Editing a nanobody against a ubiquinone biosynthesis methyltransferase

Target, an alphaproteobacterial bifunctional 3-demethylubiquinone-9 3-methyltransferase/2-octaprenyl-6-hydroxy phenol methylase: MRPVLHQSYGTCPVCGERTAFTSYTHWLRDDFLCEQCHSIPRERAFAWCLNTFVPDWRSKVLHECSPADRSISSVMRREAANYVGTQYWPDRKAGQFYDGYRCENLEQLTFEDETIDLHVHLDVLEHVNSPKACFEEMERTLRPGGKIIFTTPVAIDKAKTERRALYTESGVQHLFEPEYHGNPISDQGALVTFHYGADLSDLILAWAPSCAVTMVTPHRHDIGIRGDHREVFLVEKVGSPTPAVRKKTGWNSMKRALAKLSQRA

Starting nanobody: QVQLVESGGGLVQPGGSLRLSCAASGFDFEDDDMYWVRQAPGKGPEWLSHMWNGGDEIKYTDSVKGRFTISRDNAKNTLYLQMNSLKPDDTAVYYCVAVDPIEDFDLYWGQGTQVTVSS

Here is the predicted structure of the unmutated complex.
């Protein structure tokens, strides 16, 4: 019998059961499990943030990108009245359903403008080719006041985000030694394309300028949130940038600038 | 508007040295990550070195480590690659590349400069 190395008791924010959270290793990130639903700390951190900051999420139009068949993904699929789970198949038609999932590329969504209340995903963005395109599409498809809640590995001690690999028409270019996240179920999407750094919130603001961004890092023994990789990002569409305050420069200056652009175009 | 212009290539004997320069304009040189990349005939691009804009993180691929040195002069908006102990396998077109994180980590390439290492 292996000794228990870490244990606490409380109510799991994913399954709602009173439970033990137990690890037989020091690797809490993946091994500190709810004994009822087997959720891991980042899933519990996500669930806590979802319940705390979007308490009416069950009534929302909720899109989950790349859902798991377990943990908080199963809860959201079961309990959200208007749930859409998506998966990406490059050889299938976007917007159509296959195996119970809508085929979508987060970099180019087929949802119409302002039809989604809540986009969620756990550990997807470190595998995309264009995080900018992902945020532009999530911003476009969110209703005003809508939110994005997600997790991704982020190195808060690195000042800048680093692109690791790039998908091109001629294949993958590796800017650094290839890194893969070991997941037998999702091995096609396991290549790490980005290491996100402390600038991620600033990048999101530049890519989705109508949004506000907050990073929350829960540390709660009573709901089993311990270890590395606990960051949850909360992004809210707060509306369009304030309409440009008309400067004293007047109509004539603006008309002249526009005329120059038209002549050159 | 972004322009990267490489210079300093040429023909050199094995064991020789060259210093490549990349003059940059049209972007905030100090804020962007810069790379040297080479492409030999019939091969894909090889990403040789990376300099993060703060200068605190510099990485090299194993094939050039210890022989090549990347540096930058922000006042002149110029990136350098000092290449020592050159080998025939270093024969390639050398490009500097800038990466713009705001524009989806877009890559801006120079036109390249030829380096030929031959007896």

The target site combined loops (Lys160 to Arg164, Leu175, Phe176, Phe194, Lys248), strands (Leu166, Gln173) and helices (Lys132, Leu203, Trp207, Trp251 to Ala259). Numbering ran sequentially along each chain, with no antibody scheme. Every structure and outcome here was computed, and none was measured. Each round edited the nanobody and was compared with the parent sequence, the best design up to then.

Round 1 changed tryptophan 52 to serine in CDR2, where the ring lay against target Ala159 and Lys160. Predicted binding was about unchanged, and the parent stayed. Serine made no lasting contact, and the shifted pose lost a backbone hydrogen bond from binder Asp31 to Lys160. The ring appeared dispensable.

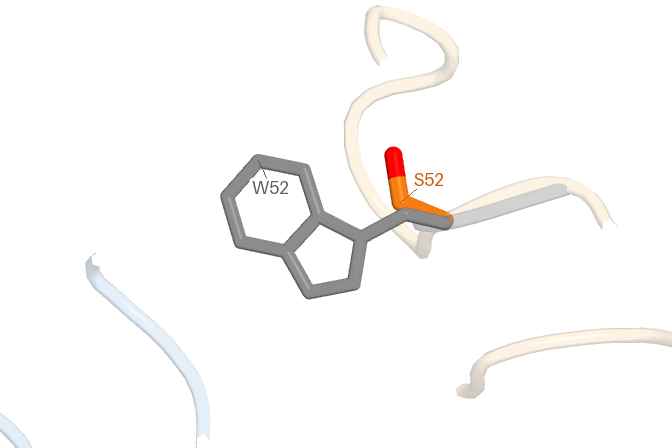
Tryptophan 52 to serine, old side chain gray and new orange, with no target residue (blue in other close-ups) near enough to draw. Dashes in these pictures mark polar contacts in a single prediction; the text goes by what most predictions agree on, which may be fewer bonds.

Round 2 changed proline 101 to threonine in CDR3. The proline had only grazed target Leu203 and Trp207. The variant outperformed in silico and became the parent sequence. Threonine rested against Lys160, and binder Glu103 and Phe105 gained backbone hydrogen bonds to Trp207 and Arg163, although some other contacts lapsed. Removing proline's backbone constraint may have let the loop settle.

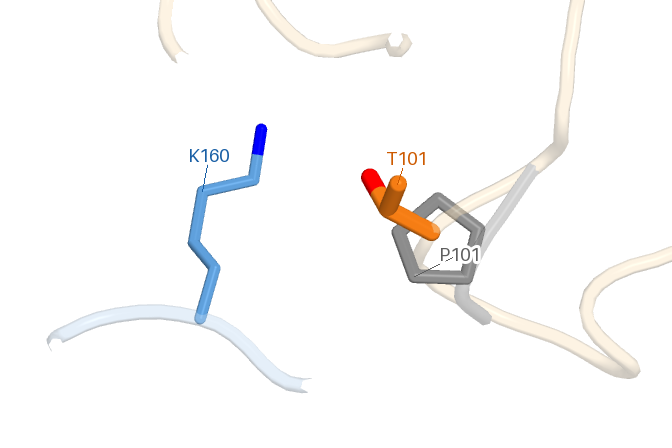
Proline 101 to threonine, with target Lys160.

Round 3 combined threonine 101 to glutamate with glutamate 103 to tryptophan. Thr101 had touched target Lys160, while Glu103 had formed a salt bridge with Lys132, bonded through the backbone to Trp207 and contacted Lys248. The pair underperformed badly in silico and was dropped. No reliable pose emerged. Losing an acid beside lysines was a plausible cause, but neither edit was isolated.

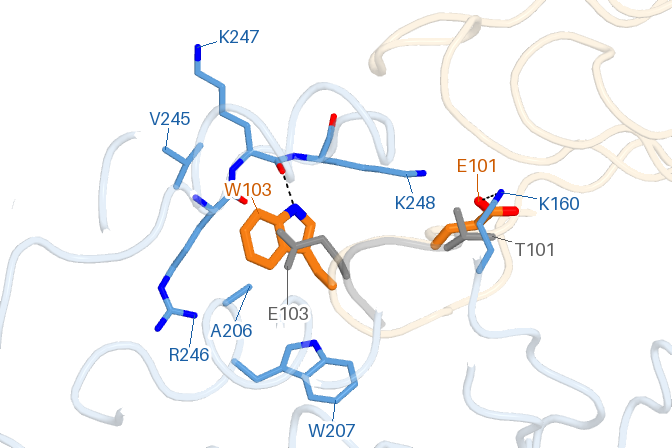
Threonine 101 to glutamate and glutamate 103 to tryptophan, with target Lys160, Trp207 and Lys248.

Round 4 changed tyrosine 35 to phenylalanine in CDR1, against target Leu175 and Phe176. This was predicted to strengthen binding and was carried forward. Phenylalanine kept both contacts, while the pose moved and binder Asp33 and Thr101 lost contacts with Lys160. The greasy patch probably suited a ring with no hydroxyl to bury.

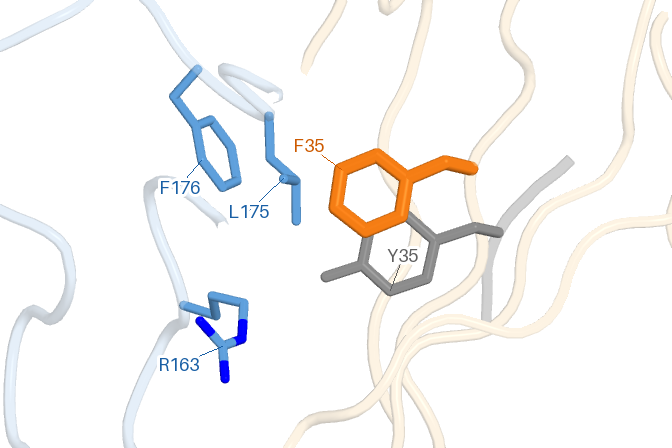
Tyrosine 35 to phenylalanine, with target Leu175 and Phe176.

Round 5 changed isoleucine 102 to aspartate, at a CDR3 position that brushed target Leu203. The variant performed like the parent in silico and was not kept. Aspartate formed a salt bridge with Lys160 in a shifted pose, perhaps only repaying the cost of stripping water from the charges.

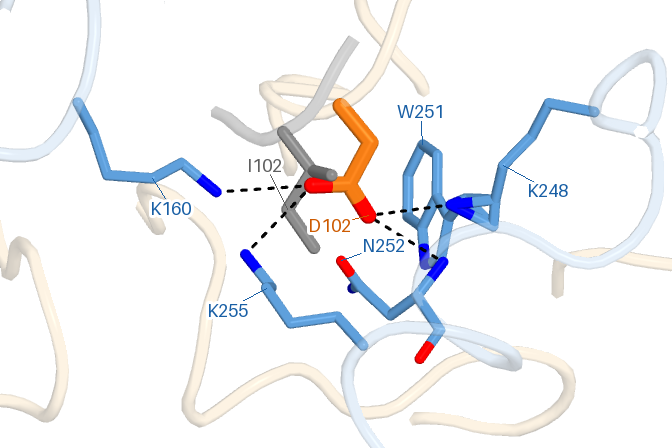
Isoleucine 102 to aspartate, with target Lys160 and Lys248.

Round 6 paired aspartate 104 to tyrosine with phenylalanine 105 to methionine. Asp104 had lightly touched target Lys132, Arg163 and Arg264, whereas Phe105 had nestled among Thr161, Arg163, Phe194, Leu203 and Trp207. Binding was predicted to weaken sharply, so the parent stood. The variant could not be placed with confidence. Flexible methionine may have filled the ring's pocket poorly, though the bulky tyrosine could equally have interfered.

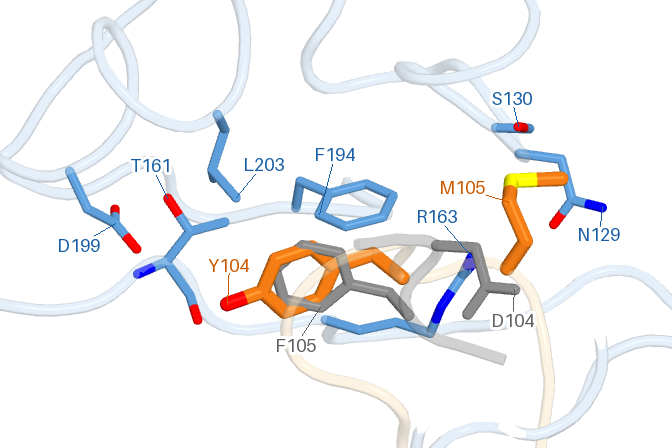
Aspartate 104 to tyrosine and phenylalanine 105 to methionine, with target Arg163, Phe194 and Leu203.

Round 7 changed valine 99 to leucine in CDR3, where valine had just reached target Leu175. It underperformed in silico and was discarded. Leucine leaned on Arg163, and binder Phe35 lost Phe176, suggesting that the extra length nudged the nanobody off that patch.

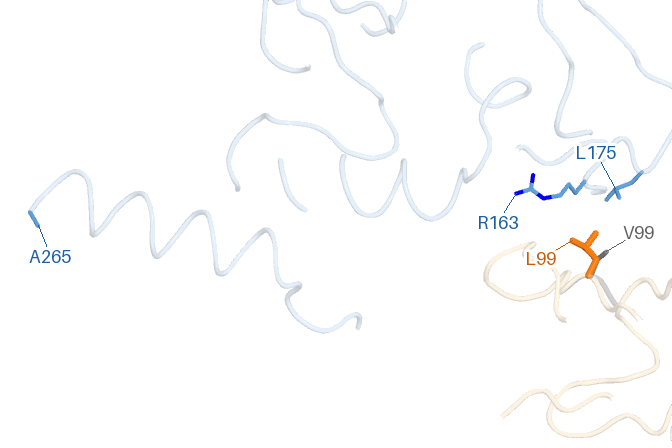
Valine 99 to leucine, with target Arg163 and Leu175.

Round 8 changed tyrosine 108 to threonine, removing a CDR3 ring that had contacted target Gln263. Predicted binding held about level, and the parent was retained. Threonine found no stable partner, but the pose shifted and binder Asp32 and Asp100 gained salt bridges with Lys248, possibly offsetting the loss.

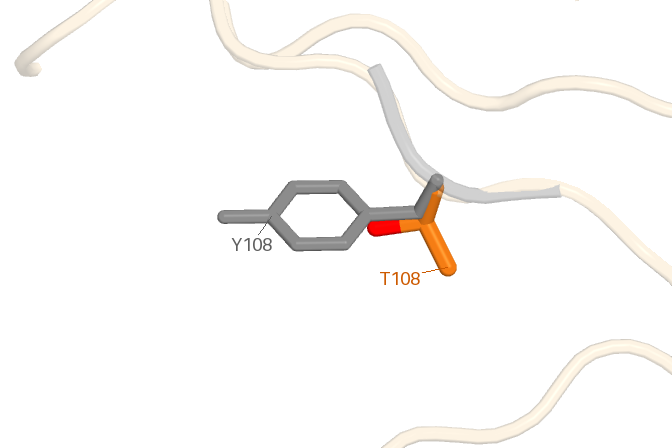
Tyrosine 108 to threonine, with no target residue near enough to draw.

Round 9 changed leucine 107 to valine in CDR3, where leucine lay on target Leu166 and Leu175. The edit was predicted to weaken binding greatly and was rejected. Valine kept only Leu166, and the pose shifted. A shorter side chain, branched close to the backbone, probably fitted this hydrophobic surface less well.

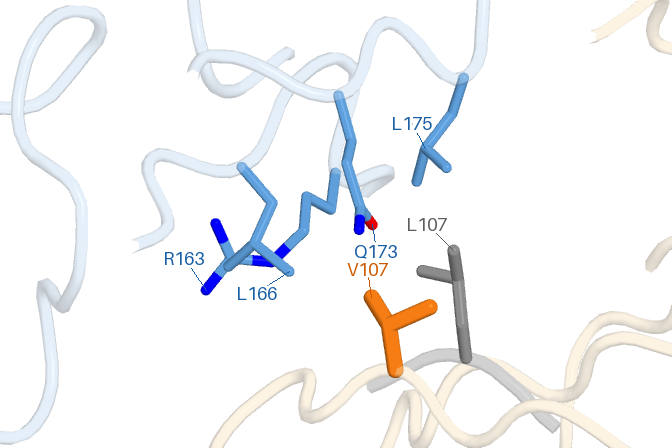
Leucine 107 to valine, with target Leu166 and Leu175.

Round 10 combined aspartate 32 to proline in CDR1 with tryptophan 52 to serine. Asp32 had lacked a consistent partner, and Trp52 had touched target Lys160. The pair outperformed in silico, and both edits entered the parent sequence. In the adjusted pose, proline packed against Trp251 and serine had no lasting contact. Proline rings stack well on aromatics, and the serine edit had been neutral on the starting design, so proline was the likelier contributor, although it was never tried alone.

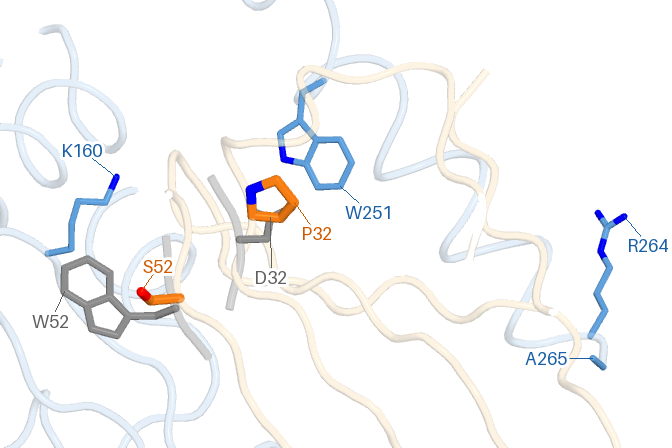
Aspartate 32 to proline and tryptophan 52 to serine, with target Lys160 and Trp251.

Round 11 tried isoleucine 102 to aspartate on the new parent, where isoleucine still skimmed target Leu203. It made no clear difference in silico and was left out. The salt bridge to Lys160 formed again, evidently adding little.

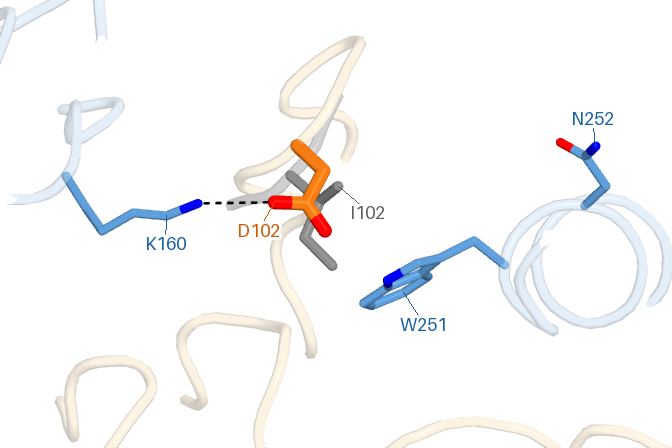
Isoleucine 102 to aspartate, with target Lys160 and Trp251.

Round 12 revisited leucine 107 to valine, with leucine now resting on target Leu166. The variant underperformed by a wide margin in silico and was dropped. Valine still touched Leu166, but the pose moved and binder framework residue Trp47 lost its hydrogen bond to Gln173 and its contact with His174. Leucine's reach seemed to help seat the surrounding interface.

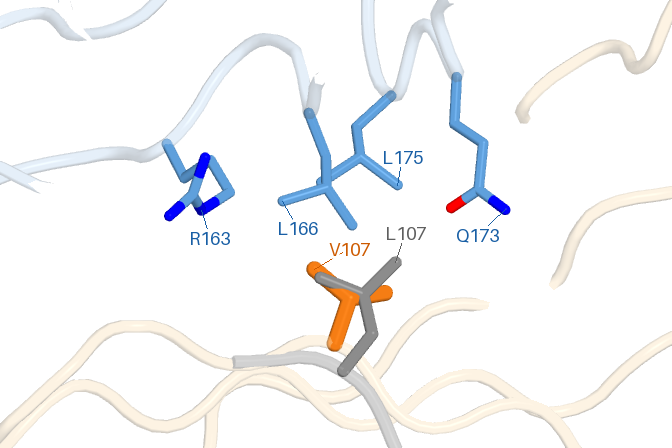
Leucine 107 to valine, with target Leu166 and Gln173.

Round 13 changed threonine 101 to tyrosine and glutamate 103 to tyrosine. Thr101 had made a backbone hydrogen bond to target Lys160. Glu103 had held salt bridges with Lys132 and Lys248 and hydrogen bonds with Trp207 and Asn252. A large weakening of binding was predicted, and the parent stayed. The nanobody adopted a different pose, with Tyr101 on Arg163 and Leu175, and Tyr103 on Leu203 and Ala206. Lost charge pairing or added bulk could have been responsible, and the edits were not separated.

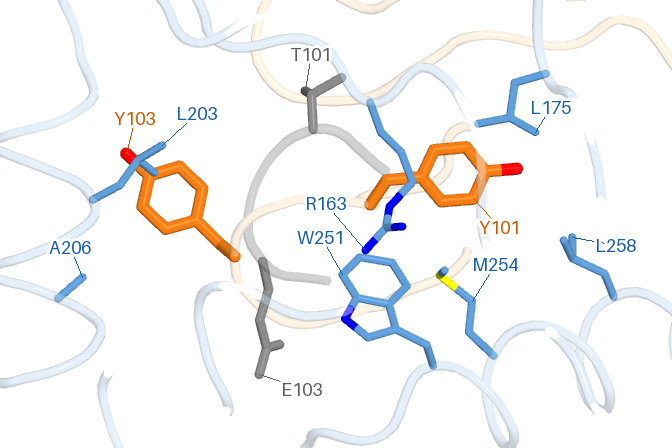
Threonine 101 and glutamate 103 to tyrosine, with target Arg163, Leu175, Leu203 and Ala206.

Round 14 changed isoleucine 102 to valine, trimming the side chain that grazed target Leu203. It matched the parent in silico and was not adopted. Valine only brushed Lys160, Leu203 and Lys247, consistent with a tolerant position.

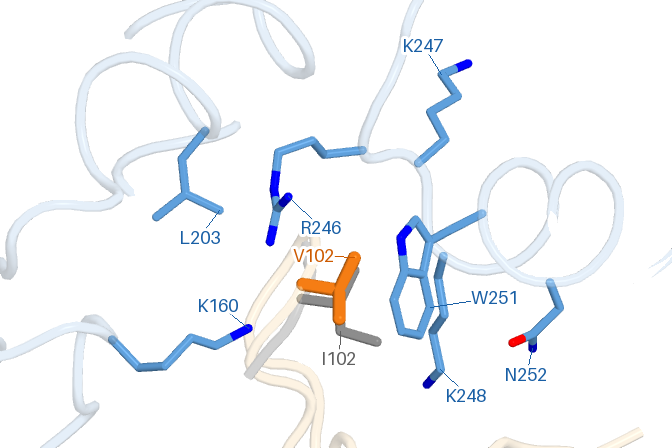
Isoleucine 102 to valine, with target Lys160, Leu203 and Lys247.

Round 15 paired asparagine 53 to phenylalanine in CDR2 with leucine 107 to valine. Asn53 had made glancing contact with target Lys160, and Leu107 had lain on Leu166. The pair underperformed in silico and was set aside. Phe53 packed against Lys160 and Val107 against Leu166, while binder Trp109 replaced Trp47 in bonding to Gln173. Given its earlier results alone, valine was the likelier cause.

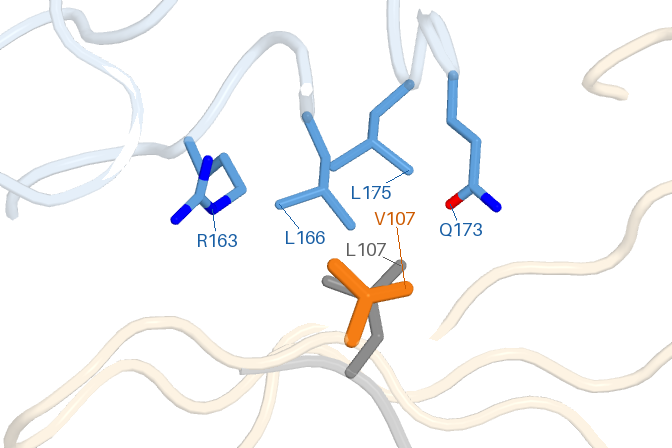
Leucine 107 to valine, with target Leu166 and Gln173.

Round 16 tested asparagine 53 to phenylalanine alone, again replacing a faint contact with target Lys160. Predicted binding was essentially unchanged, and the parent remained. The ring lay on Lys160, but the shifted pose brought binder Asp33 near the like-charged Glu162, perhaps cancelling any gain. This supported valine as the liability in round 15.

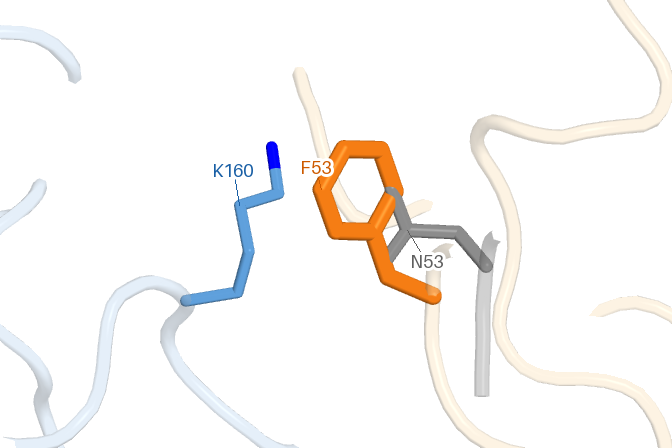
Asparagine 53 to phenylalanine, with target Lys160.

The best design came from round 10 and carried Pro32, Phe35, Ser52 and Thr101. It far outperformed the start in silico, with moderate confidence in its predicted interface.

Final nanobody: QVQLVESGGGLVQPGGSLRLSCAASGFDFEDPDMFWVRQAPGKGPEWLSHMSNGGDEIKYTDSVKGRFTISRDNAKNTLYLQMNSLKPDDTAVYYCVAVDTIEDFDLYWGQGTQVTVSS

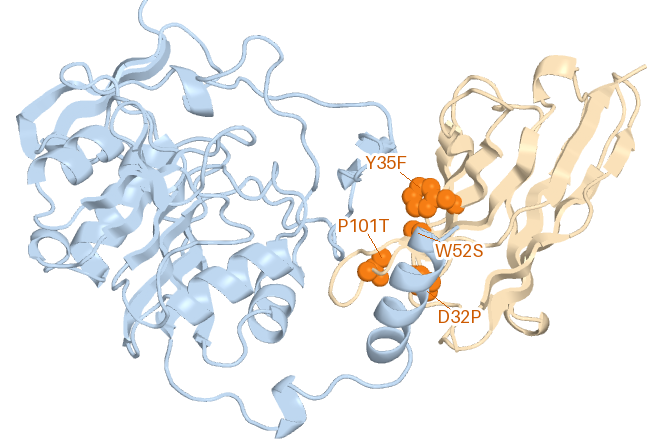
The final complex, target pale blue and binder pale orange, with side chains changed from the start as orange spheres.

Against this target, the predictions favored hydrophobic packing bordered by acids. Binder Phe35 suited target Leu175 and Phe176, and Leu107 suited Leu166, with Trp47 bonding to Gln173 nearby. Target Trp251 gathered binder Val2, Phe27, Pro32 and Tyr108. In CDR3, the favored design had threonine at 101, a ring at 105 against Phe194 and Leu203, and Glu103 between Lys132 and Lys248, though 103 and 105 were only edited in pairs. Binder Asp100 and Asp104 paired with target Lys255 and Arg256.

The predictions disfavored shortening Leu107, lengthening Val99, and the double edits that put an aromatic at 103 or removed the ring at 105. Binder positions 52, 53 and 102 tolerated the substitutions tried, and an extra contact with target Lys160 from 53 or 102 brought no predicted gain.